Mutating a helical minibinder against a Microbispora acyl carrier protein

The target is an acyl carrier protein from Microbispora, and the binder is a 92-residue minibinder.

Target sequence: MDVDALVERINDFIGRHAGHAPESIDTDIFEQGYVSSIFSVNILTWVEKTFGLEVLSEDLRIDNFRTVRSIADFIERKQAASATQ

Starting design: SSAAEEALELLASFLALVEEVDYGDAEGAVEAIEQIFDAALDLYRERDDPEEVIPIIEYLISKIGRRIEKGGNEEGMEALEFFRARFEEEVQ

Structure prediction before any mutation:
Amino acid sequence: MDVDALVERINDFIGRHAGHAPESIDTDIFEQGYVSSIFSVNILTWVEKTFGLEVLSEDLRIDNFRTVRSIADFIERKQAASATQ
Amino acid sequence: SSAAEEALELLASFLALVEEVDYGDAEGAVEAIEQIFDAALDLYRERDDPEEVIPIIEYLISKIGRRIEKGGNEEGMEALEFFRARFEEEVQ
């Protein structure tokens, strides 16, 4: 999937949850108050359902989910791993 | 570390236990699942702010459910539904 398309979908999801999109794709969405710690579970559920991925315990690092950019990169990595199997 | 980071680390710990369960061992899986939920409920009861644990438990129920369904473990599914009902009563 095109990275720009992923970023737009992630921004849209976060914006609907928080009421407005993050200021940039590098904005820390937890430290800046865009989302709560509870929202991180909603992000996981949305990613799994939307992209047909399974998030594993080894994937649960805040660096994978801290920004729109990191979430997009994570999805691409999981999709690439799935495609090579 | 932030509250989100701590929540993810906690979730990762429980999810690792979920991943190590042998879902092909029907009786063993039920016991392991019950032990995971007992630990999660203990955590819920011990916290000053238990609302942070609720979504973690809900996510674990979902993940366990998918793995039990994949394995066809009817006893495991029944145990999961019993815990779900008990958890919902607890958090009211």

The starting design meets the target with helices 1 and 3. Along helix 1, A4 rests on target F30 and S37, E5 and L8 on target I62, and L11 and A12 on target L60. Binder L15 and E19 lie against target L56 and S57, with E19 hydrogen bonding to that serine.

On helix 3, E52 hydrogen bonds to target S37, P55 sits on target I38 and V41, and Y59 covers target V41, L44 and E48, hydrogen bonding to the glutamate. Binder K63, R66 and R67 form salt bridges with an acidic patch made of target E48 and E54.

All structures here are computed, and the effect of each sequence change is inferred from those predictions, not measured. Each mutant is built on the current lead, the best design so far, and compared with it.

1. For A4S+K63V, the prediction is reduced binding. Serine at binder position 4 keeps alanine's contacts with target F30 and S37. Valine at 63 gives up lysine's salt bridges to target E48 and E54 and its hydrogen bond to the target V55 backbone. A short, nonpolar side chain can replace none of these, making K63V the likelier cause.

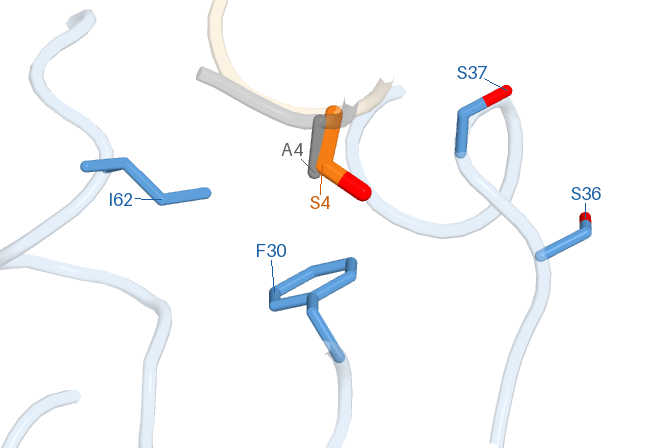
A4S near target F30, S37 and I62, with the old side chain gray, the new one orange and target residues blue. Throughout, dashed lines are the polar contacts of just the one model drawn; the discussion ignores those that don't recur across predictions.

2. With P55K+Y59W, affinity will probably stay put. Binder K55 touches target I38 but leaves V41. Tryptophan at 59 loses the hydrogen bond to target E48, yet still covers target V41 and L44 and reaches L60. The larger ring may make up in hydrophobic contact what it gives up in polar contact.

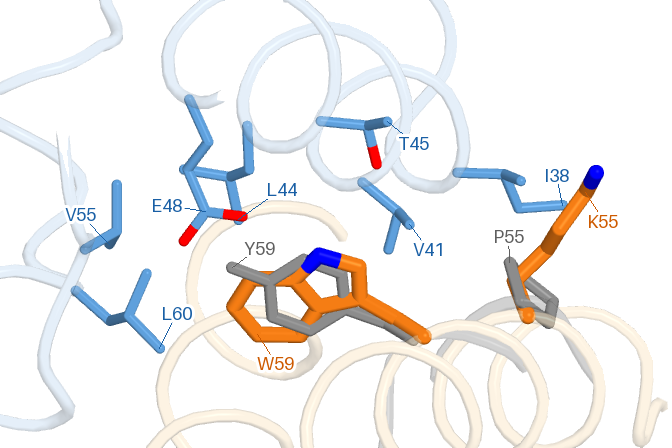
P55K+Y59W with target I38, V41, L44, E48 and L60.

3. The predicted outcome of A3I+E5Y is no real change in binding. On helix 1, A3 only grazes target S37, and isoleucine finds no lasting partner. Binder Y5 keeps the contact with target I62 and adds a hydrogen bond to target R66, while binder L11 shifts from target L60 to V41. A new hydrogen bond need not pay, since its partners must give up bonds to water.

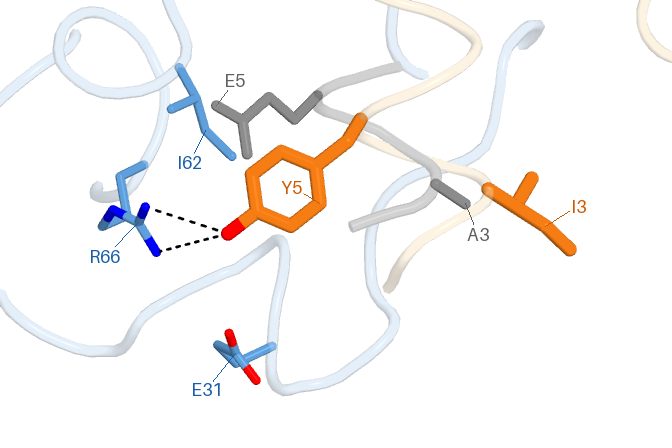
A3I+E5Y beside target E31, I62 and R66.

4. E19Q+E51A yields a binder predicted to match the current lead. Glutamine at 19 still lies on target L56 and S57 and bonds to the serine's backbone, though no longer to its side chain. Binder position 51 skims target I38 before and after. Neither negative charge appears essential.

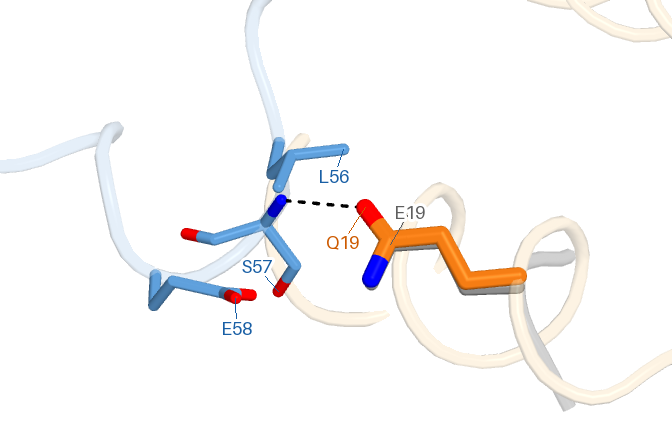
E19Q with target L56, S57 and E58.

5. Relative to the current lead, E5R+E51H makes the modelled interaction neither stronger nor weaker. Binder R5 leaves target I62 and brings its positive charge close to target R66, while binder H51 stays at the fringe of target I38. The contacts do not explain why the like charges are tolerated.

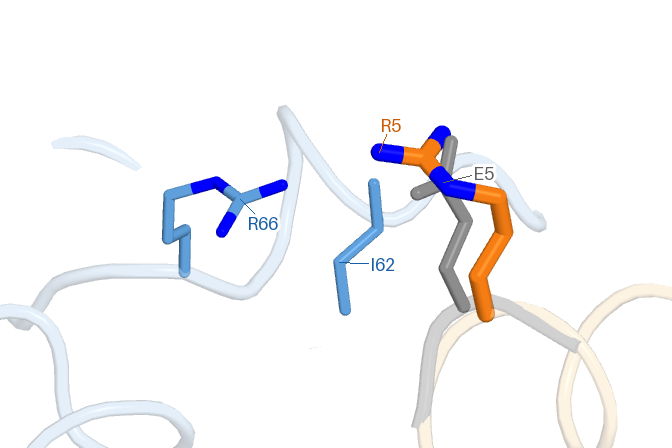
E5R near target I62 and R66.

6. The predicted grip of L15R+R67F loosens greatly. Binder L15 lies on target L56 and S57; arginine keeps the first contact and bonds to the target V55 backbone, but helix 1 shifts, and its L11 and A12 come off target L60. Phenylalanine at binder 67 forfeits the salt bridge to target E54. Putting charge into a hydrophobic contact and removing it from an ionic one could each do harm.

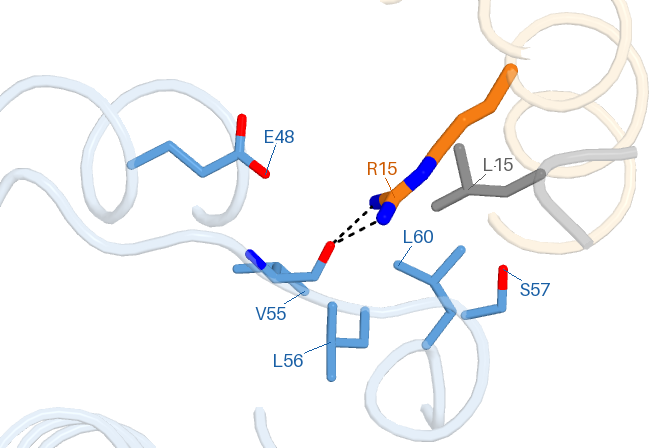
L15R among target V55, L56, S57 and L60.

7. For E5V+Y59S, the computed call is reduced binding. Binder V5 stays on target I62. Serine at 59 only brushes target L44 and T45, where tyrosine spans V41, L44 and E48, and binder L15 also slips off target L56. Since position 5 has accepted very different side chains, the missing ring is the more plausible cause.

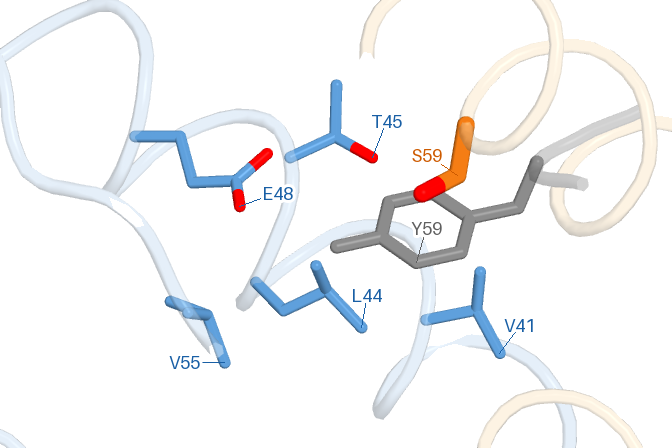
E5V's partner mutation Y59S, with target V41, L44, T45 and E48.

8. With Y23F+P55A, affinity will probably increase. Binder position 23, in a loop, has no lasting target contact with either ring. Alanine at 55 keeps target V41 and releases I38, while binder L8 gains contacts with target L60 and F65. Replacing proline restores a backbone NH in helix 3 and may let the helices seat better, though Y23F could contribute indirectly. Both mutations pass into the new current lead.

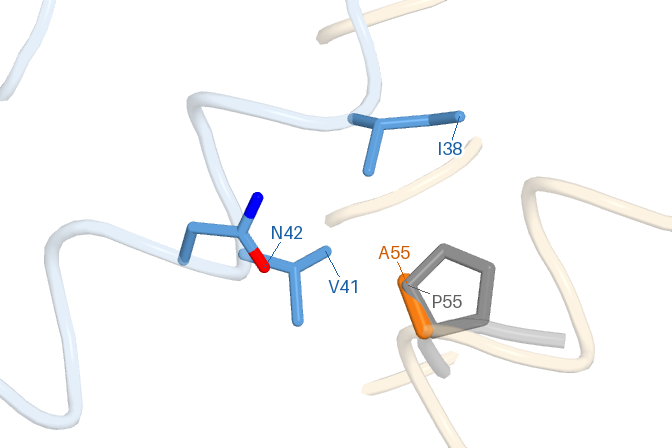
P55A beside target I38, V41 and N42.

9. The expected outcome of A16R+R67K is essentially unchanged binding. Arginine at binder 16 merely grazes target S57, as alanine does. Lysine at 67 preserves the salt bridge to target E54, suggesting that either positive side chain can serve there.

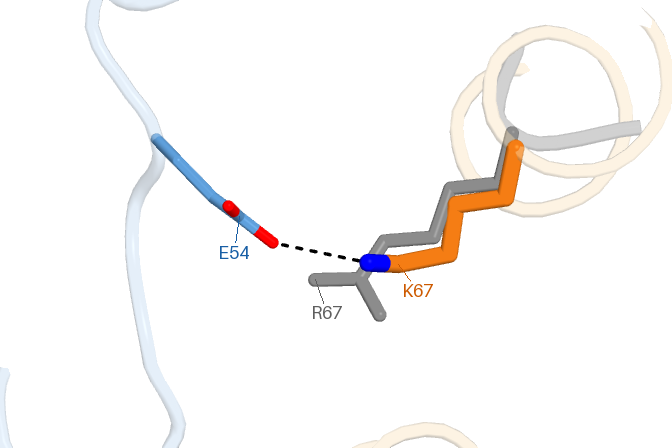
R67K with target E54.

10. E20R+Q35R gives a binder computed to be equivalent to the current lead. Neither position 20 on helix 1 nor position 35 on helix 2 holds a contact with the target, before or after. Positive charge added away from the interface seems to bring nothing.

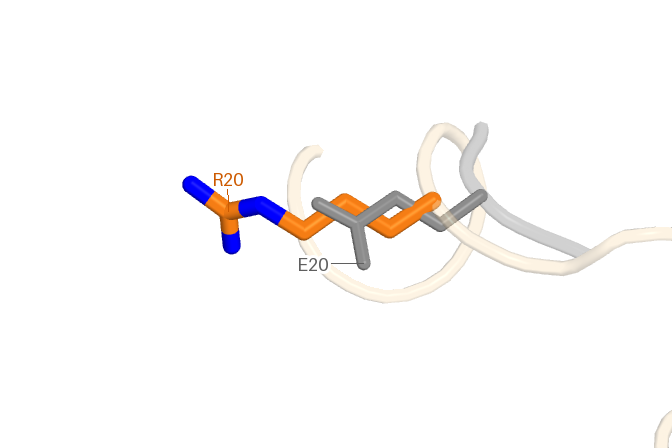
E20R, with no target residue close enough to be drawn.

11. Against the current lead, A3P+K70R leaves the predicted interaction about the same. Binder P3 skims target S37 just as alanine does, and a helix's first turn often accommodates proline. Arginine at binder 70 reaches a little closer to target E54 than lysine, but forms no salt bridge.

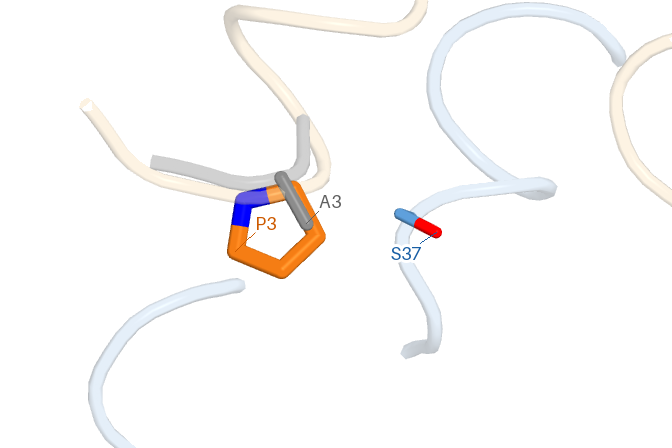
A3P near target S37.

12. The modelled grip of Y59D+R66E loosens sharply. Aspartate at binder 59 loses the ring's packing on target L44 and E48 and its hydrogen bond to E48. Glutamate at binder 66 loses the salt bridge to that same residue. Acids now stand where target E48 had favorable partners, so repulsion probably compounds the lost packing. Binder L8 also leaves target F65.

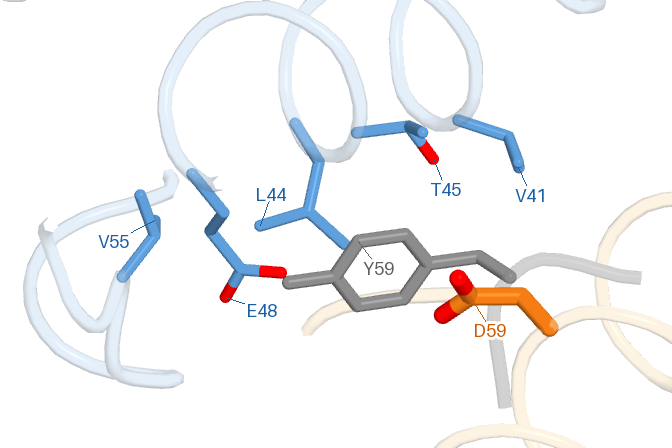
Y59D with target V41, L44, T45 and E48.

13. For S1P+K63V, the prediction is reduced binding. Proline at the binder's N-terminus drops serine's contact with target E31, and binder L8 loses target F65. Valine at 63 again reaches neither target E48 nor the V55 backbone. This agrees with mutant 1, but S1P may share the cost.

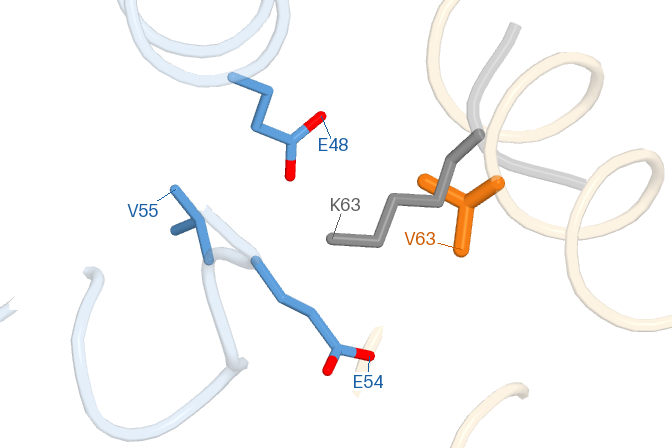
K63V near target E48, E54 and V55.

14. With A55M+K63W, affinity will probably decrease. Methionine at binder 55 contacts target I38 in place of V41. Tryptophan at 63 keeps a hydrogen bond to the target V55 backbone but loses the salt bridge to E48. Long lysine is tolerated at 55 in mutant 2, so the lost link to target E48 is a better suspect than bulk at 55 alone.

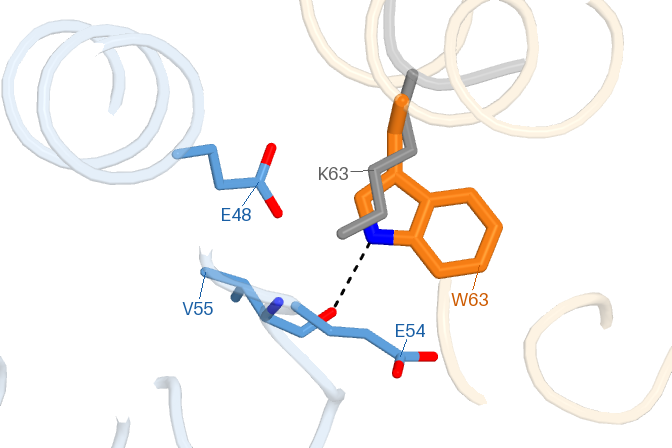
K63W near target E48, E54 and V55.

15. The computed outcome of E5D+E52L is no real change in binding. Binder D5 still touches target I62. At the start of helix 3, leucine at 52 settles onto target I38, which glutamate only brushes in the current lead. This extra hydrophobic contact brings no evident benefit, perhaps because it lies at the rim.

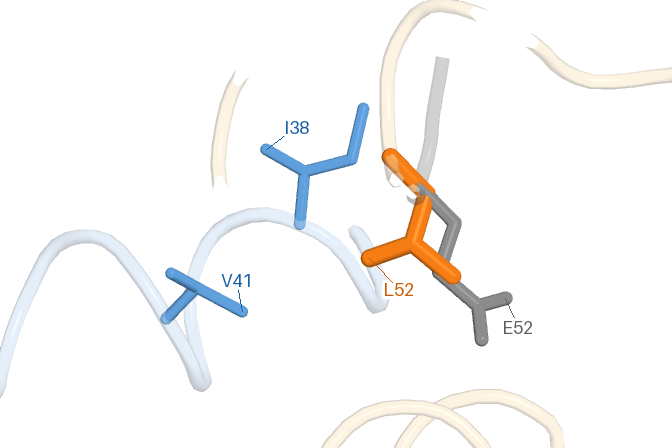
E52L with target I38 and V41.

16. S1P+A3P yields a binder predicted to be looser. As in mutant 13, binder position 1 loses target E31 and binder L8 loses target F65, while P3 still grazes target S37. A3P is tolerated in mutant 11, so suspicion falls on S1P or on the two prolines together, which may alter how helix 1 begins.

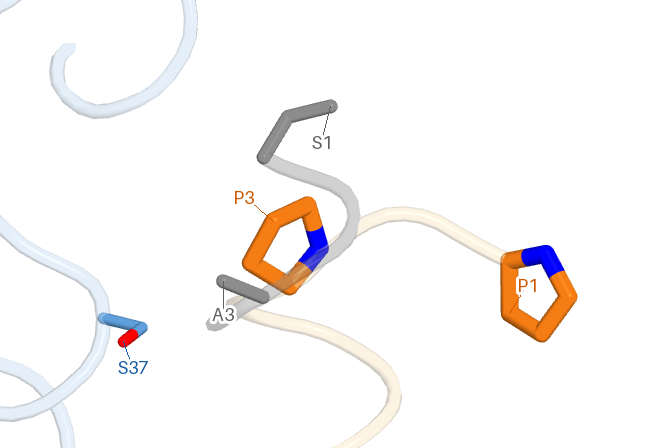
S1P+A3P near target S37, with the old binder laid onto the new pose.

17. Relative to the current lead, S1T+K63H makes the predicted interaction neither stronger nor weaker. Binder T1 also loses target E31, so that contact alone is unlikely to explain the proline results. Histidine at 63 trades lysine's salt bridge and backbone bond for packing and a hydrogen bond on target E48. Unlike valine and tryptophan, it keeps that glutamate engaged, which may be enough.

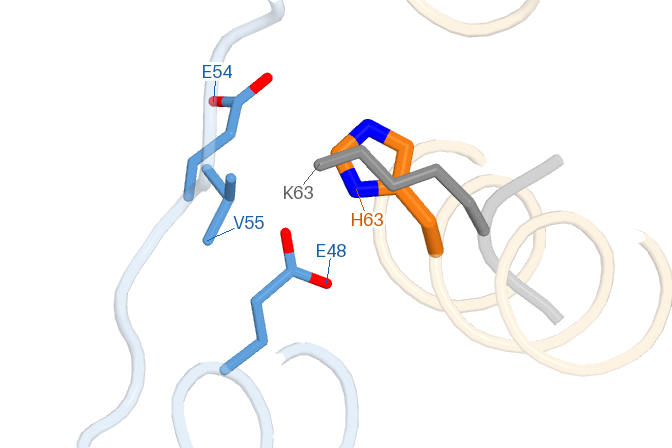
K63H with target E48, E54 and V55.

18. The predicted grip of Y59F+K63H tightens. Phenylalanine at binder 59 lacks the hydroxyl that bonds to target E48, but still lies on target L44 and E48 and adds T45. Binder H63 hydrogen bonds to target E48 in place of lysine's salt bridge, and binder L15 gains target V55. The pair may divide the work, with one ring packing and the other bonding; Y59F is not tested alone. Both mutations are kept.

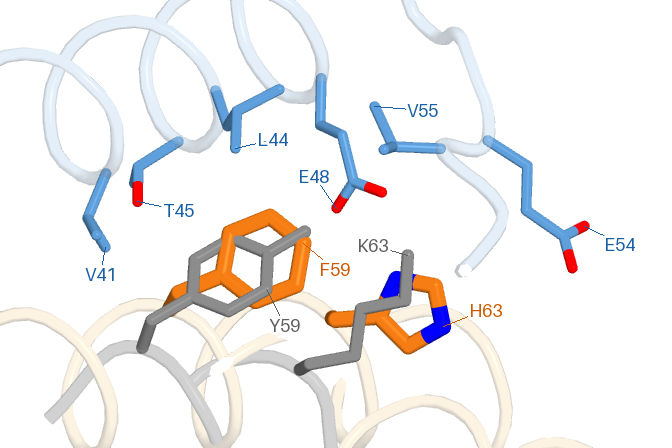
Y59F+K63H among target V41, L44, T45, E48, E54 and V55.

The best design overall is mutant 18, which carries Y23F+P55A+Y59F+K63H. It is predicted to bind better than the starting design, and its modelled interface is confident.

Final design: SSAAEEALELLASFLALVEEVDFGDAEGAVEAIEQIFDAALDLYRERDDPEEVIAIIEFLISHIGRRIEKGGNEEGMEALEFFRARFEEEVQ

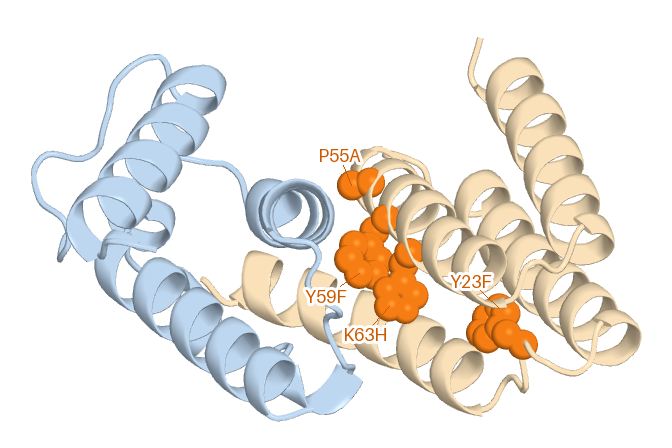
The final complex, with the target pale blue, the binder pale orange and side chains that differ from the start as orange spheres.

For this target, the predictions favor a hydrophobic center with polar and positive residues along its acidic edge. On binder helix 1, L8, L11, A12 and L15 cover target V41, L56, L60, I62 and F65, and are best kept nonpolar. Binder position 19 can meet target S57 with glutamate or glutamine. On helix 3, alanine at 55 and isoleucine at 56 sit on target V41, and position 59 favors an aromatic ring over target L44, with phenylalanine in the best design. Target E48 is best met by histidine or lysine at binder 63 and arginine at 66, and target E54 by arginine or lysine at binder 67.

The predictions disfavor mutants with small polar residues at binder 59, acids facing target E48, side chains at 63 that abandon that glutamate, arginine at 15 together with phenylalanine at 67, or proline at position 1. Peripheral binder positions such as 5, 16, 20, 35, 51 and 52 accept changes but show no predicted gain. Because every mutant combines two mutations, each single-position preference remains an inference.